# Fitting a nanobody to a fatty-acid binding domain

How can a binder cover exposed hydrocarbon while also accommodating the polar groups around it? That is the problem at this site on a cytosolic fatty-acid binding, calycin-domain protein from Strongyloididae, where nonpolar helical side chains lie among loops and charged residues. Structures and outcomes here are all computed, and none is measured.

Target: MVEEFAGEWIDSVFENMDEYLKEVGIGFLIRKLAKTIKDKCIMKIEGDKVTLITESTFKNHTISWVMNEKTLINTIDGRKHYSIFTYENGKMIENQFPYNKGDKISTITRHIENGKLVITMECNGVKAIATYTRA

Starting nanobody: QVQLVESGGGSVQAGGSLRLSCAASGYTDNNYVMAWFRQAPGKGDERVAVIWISDGSTNYADSVKGRFTISQDNAKNTVYLQMNSLKPEDTALYYCASGYVVRRPGSHVNWGQGTQVTVSS

Numbering runs sequentially along each chain rather than following an antibody scheme. Each mutant is made from, and compared with, the best design so far, called the reference.

## 1. G99D

G99D, in binder CDR3, is predicted to be helpful. Glycine only grazes target L29, whereas aspartate rests against target G27 and L29 and hydrogen-bonds to the backbone of F28 and L29. These last residues begin a helix, where free backbone NH groups can welcome a carboxylate, a plausible source of the gain. This mutant becomes the reference.

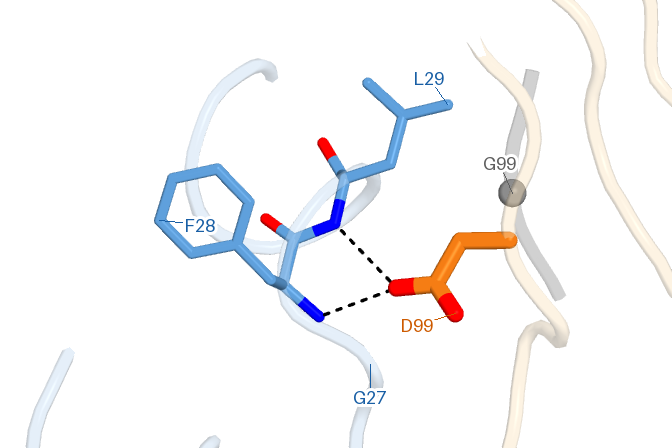
G99D beside target G27, F28 and L29, with the old side chain gray, the new one orange and target residues blue. Throughout, dashed lines are the polar contacts of just the one model drawn; some don't hold up in repeat predictions, and the text doesn't count them.

## 2. D99T

D99T brings a large predicted loss. Aspartate's backbone hydrogen bonds cannot be compared with threonine's contacts, because the mutant has no reliably modelled binding position. Threonine branches at its β-carbon, which may crowd the target helix.

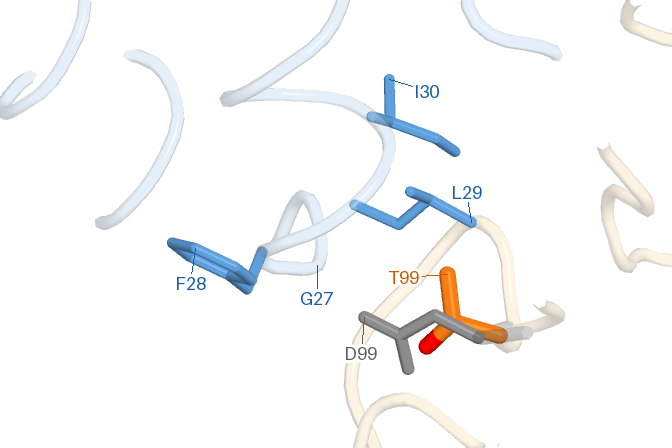
D99T with target G27, F28, L29 and I30.

## 3. D99I

With D99I, predicted binding is sharply reduced. Again the model cannot place the binder with confidence. Isoleucine lacks aspartate's hydrogen-bonding groups and shares threonine's branching, so shape is a suspect in both mutants.

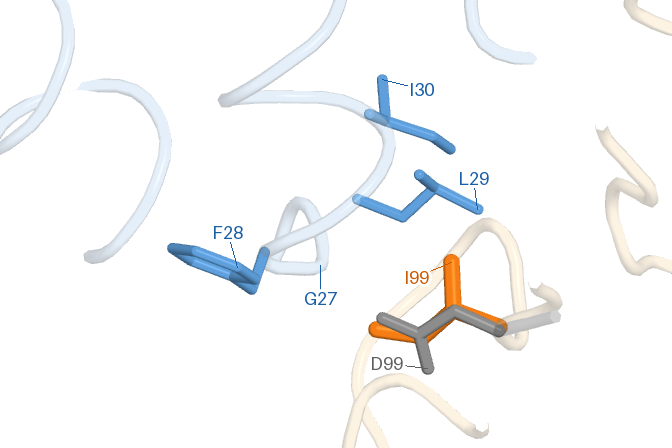
D99I with target G27, F28, L29 and I30.

## 4. D99E

D99E is predicted to be harmless. Glutamate keeps the hydrogen bonds to the target backbone at F28 and L29 and adds packing against F28. A longer, flexible arm apparently delivers the carboxylate equally well. The reference keeps D99.

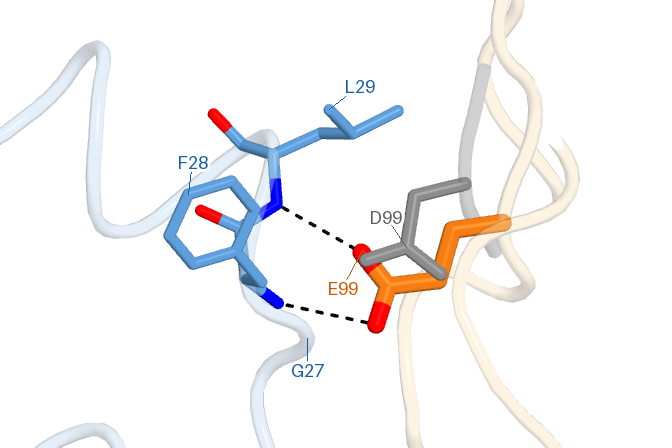
D99E near target G27, F28 and L29.

## 5. W52L

W52L, in binder CDR2, yields a predicted gain. Tryptophan touches target I30, F58, K59 and D77, and leucine retains only F58 and K59. Elsewhere, binder R47 gains a hydrogen bond to target T36, binder S57 meets target F58, and binder N59 meets target L33, although binder R103 and W111 give up contacts. The smaller side chain may let its neighbors settle closer. The reference now carries G99D+W52L.

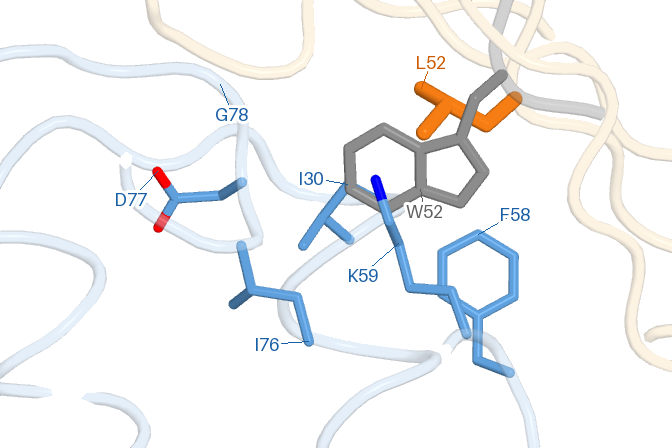
W52L among target I30, F58, K59 and D77.

## 6. R103Q

Predicted binding is unchanged by R103Q in CDR3. Glutamine loses arginine's hydrogen bond to the backbone of target K22, but also removes a positive charge near target K104, and these effects may cancel. The backbone-to-backbone bond with target G25 persists. R103 is retained.

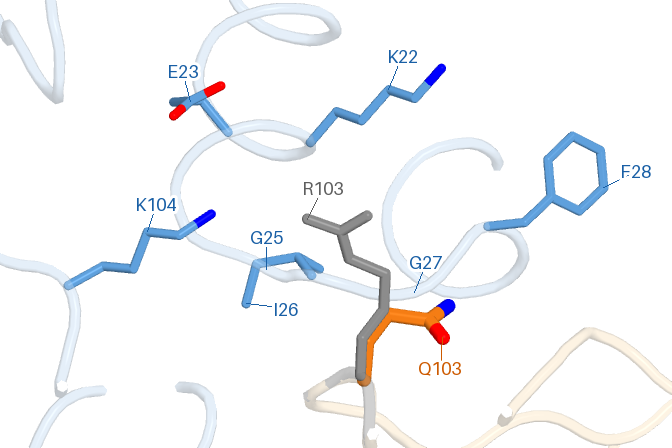
R103Q near target K22, G25, G27 and K104.

## 7. L52I

L52I is predicted to be very harmful. Isoleucine still touches target F58 but loses K59, and binder D99 loses its hydrogen bond to target L29. Since the two side chains are isomers, the position of the branch probably matters.

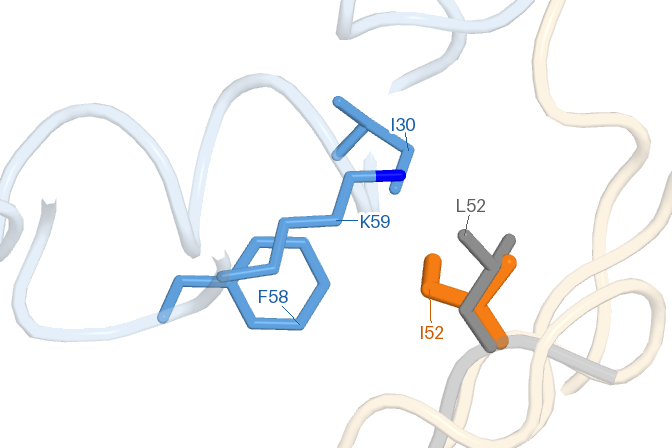
L52I with target I30, F58 and K59.

## 8. V102D

A large predicted loss follows V102D in CDR3. Valine lies against target R79, while aspartate only skims target G25 and G27 and forms no salt bridge with the arginine. Nonpolar contact seems to suit this spot better than an opposite charge does.

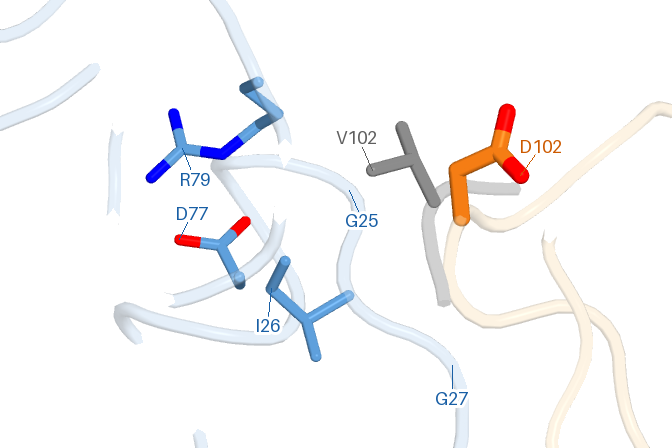
V102D near target G25, G27 and R79.

## 9. V109T

V109T, also in CDR3, leaves predicted binding unchanged. Valine covers target F28 and L29, and threonine keeps only L29. Binder D99 also loses its hydrogen bond to target L29. Similar shape may explain why the hydroxyl is tolerated, but the reference keeps V109.

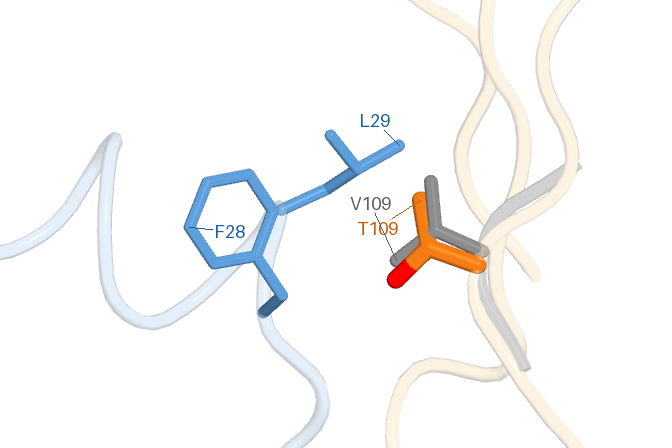
V109T beside target F28 and L29.

## 10. A35I

For A35I in CDR1, predicted binding is greatly reduced. Isoleucine packs against target L29, which alanine hardly reaches. However, binder A97 loses L29, binder F37 loses target K32, and binder N59 loses target L33. The added bulk may wedge the surfaces apart.

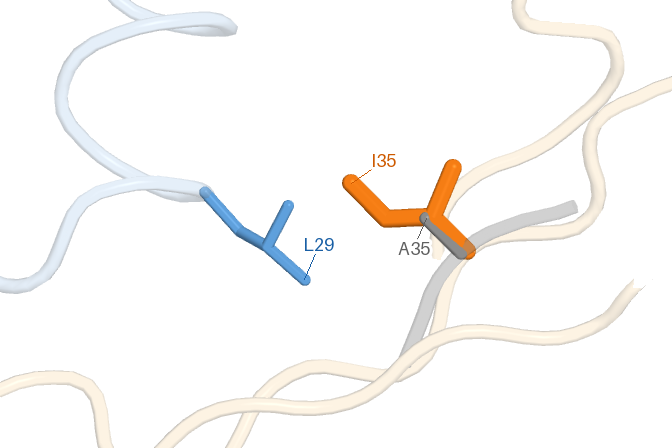
A35I next to target L29.

## 11. D99G

Restoring glycine with D99G is predicted to be harmless. Aspartate's hydrogen bonds disappear, while binder R103 gains a hydrogen bond to the backbone of target I26 and packing against K22 and G27. This may compensate, and it suggests that aspartate's earlier advantage depends on context, since L52 is now present. D99 stays in the reference.

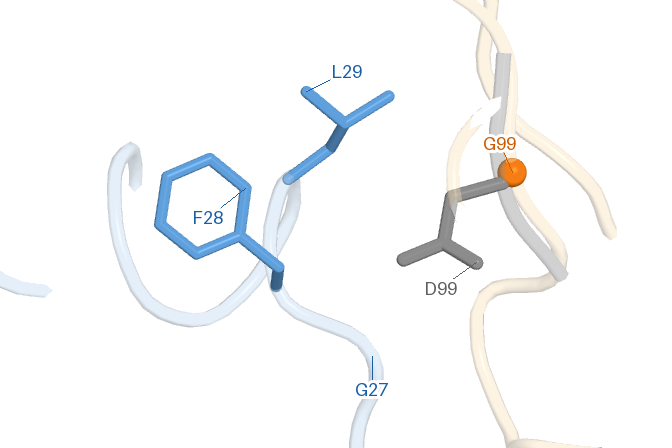
D99G with target G27, F28 and L29.

## 12. V102I

V102I gives neither a predicted gain nor a loss. Isoleucine rests on target R79 just as valine does, consistent with a preference for hydrocarbon here. The reference keeps valine.

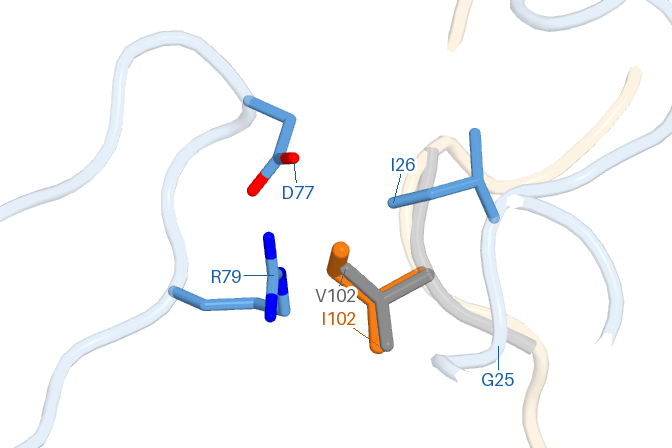
V102I near target G25, I26, D77 and R79.

## 13. S57W

S57W, in CDR2, is predicted to be strongly harmful. Serine touches target F58, and tryptophan reaches K59 as well. Yet binder R47 loses its hydrogen bond to target T36, and binder N59 and V109 lose target L33 and L29, respectively. The large ring may shift the binder's seating.

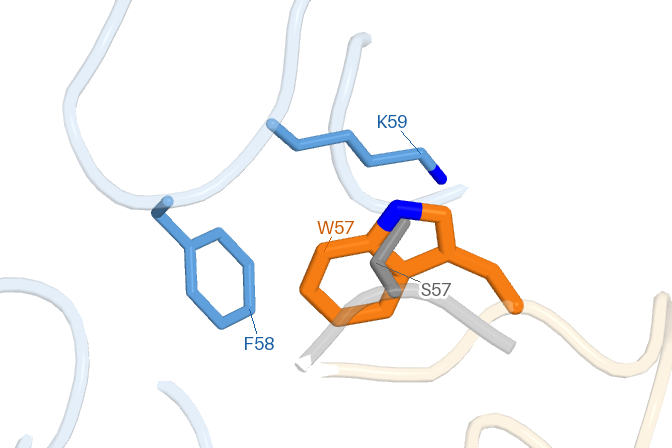
S57W beside target F58 and K59.

## 14. S98Y

S98Y in CDR3 reduces predicted binding. Serine and tyrosine both make only glancing contact with target L29. Binder V109 loses its hold on L29, but the contacts offer no clear explanation.

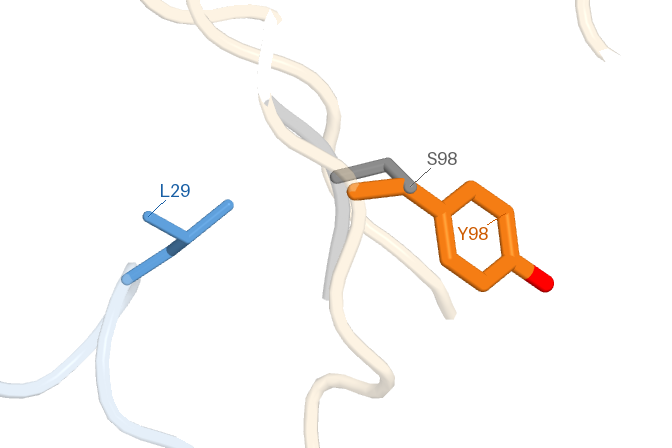
S98Y near target L29.

## 15. L52F

The predicted loss from L52F is large. Phenylalanine adds target I30 to leucine's contacts with F58 and K59, but the contacts that binder R47, S57 and N59 gained with W52L are lost. Aromatic bulk appears to hinder the surrounding fit, while the isoleucine result suggests that smaller size alone is insufficient.

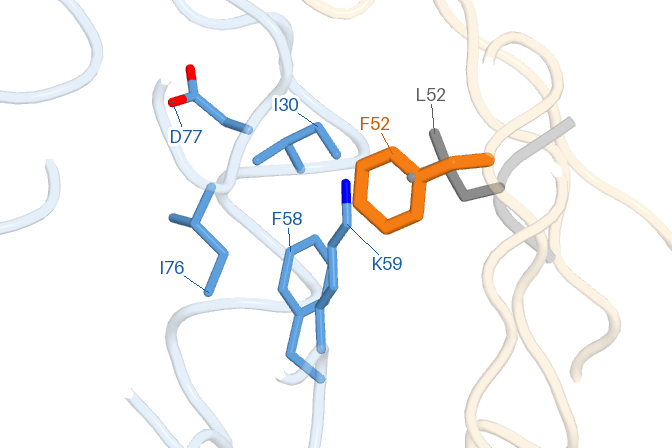
L52F among target I30, F58, K59 and D77.

## 16. S57Q

Predicted binding is much reduced with S57Q. Like tryptophan, glutamine extends serine's contact with target F58 to K59, while binder R47 loses target T36 and binder V109 loses target L29. A similar response to such different side chains points toward size as the problem.

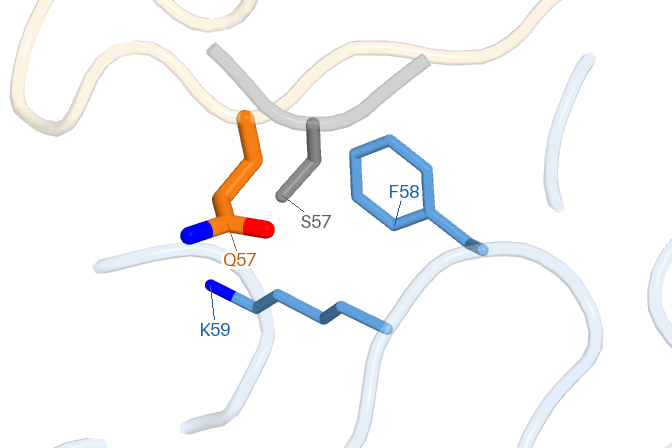
S57Q beside target F58 and K59.

## 17. Y100S

Y100S, in CDR3, is predicted to be harmful. Either side chain only brushes target G27, and binder V109 loses contact with target L29. Tyrosine might support the loop's shape, though the interface contacts do not establish this.

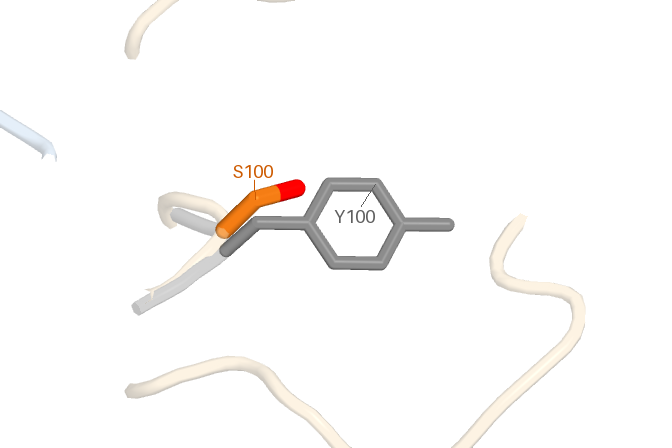
Y100S, with no target residue close enough to be drawn.

## 18. V101M

V101M in CDR3 produces a predicted loss. Methionine keeps valine's packing against target I30 and D77, along with the backbone-to-backbone hydrogen bond to G27. The contacts therefore leave this result unexplained.

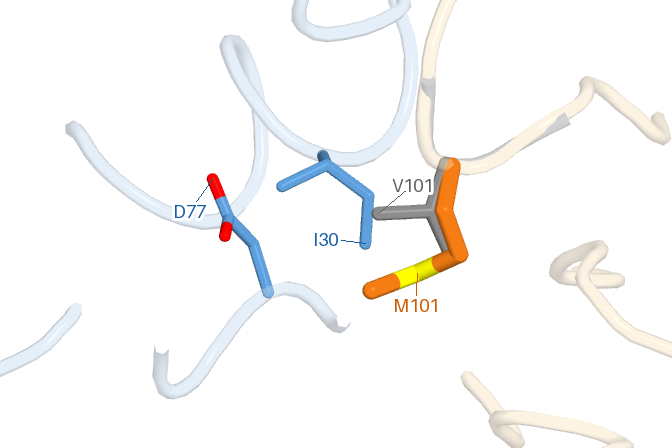
V101M with target I30 and D77.

## The resulting design

The best design is G99D+W52L, with a confidently modelled interface and predicted binding much improved over the start.

Final nanobody: QVQLVESGGGSVQAGGSLRLSCAASGYTDNNYVMAWFRQAPGKGDERVAVILISDGSTNYADSVKGRFTISQDNAKNTVYLQMNSLKPEDTALYYCASDYVVRRPGSHVNWGQGTQVTVSS

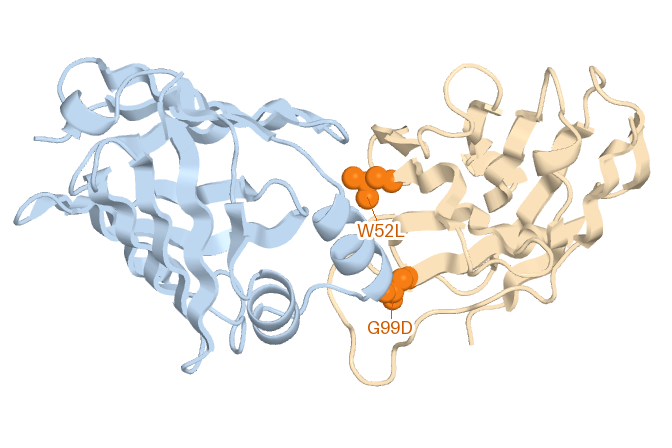
The final complex, with the target pale blue, the binder pale orange and the G99D and W52L side chains as orange spheres.

## What this target wants

The predictions favor a nonpolar cover for target F28, L29, I30 and L33, supplied by binder V33, F37, V50, A97, V101, V109 and W111. Around it, binder D55 pairs with target K59, binder R47 hydrogen-bonds to target T36, and the backbones of binder V101 and R103 bond to target G27 and G25. Many of these binder positions go untested by substitution.

At binder position 99, facing the start of the target helix, the predictions favor aspartate or glutamate, with glycine comparable once L52 is present. Against target F58 and K59, they favor leucine at binder position 52 and a small serine at 57. Binder position 102 suits valine or isoleucine against target R79, while 103 tolerates glutamine and 109 threonine.

The predictions argue against β-branched residues at binder position 99, isoleucine or aromatics at 52, added bulk at 35, 57 and 98, and aspartate at 102. They also favor keeping Y100 and V101. An extra contact on this target is no guarantee of a predicted gain, so each substitution should be judged by how the whole interface fits.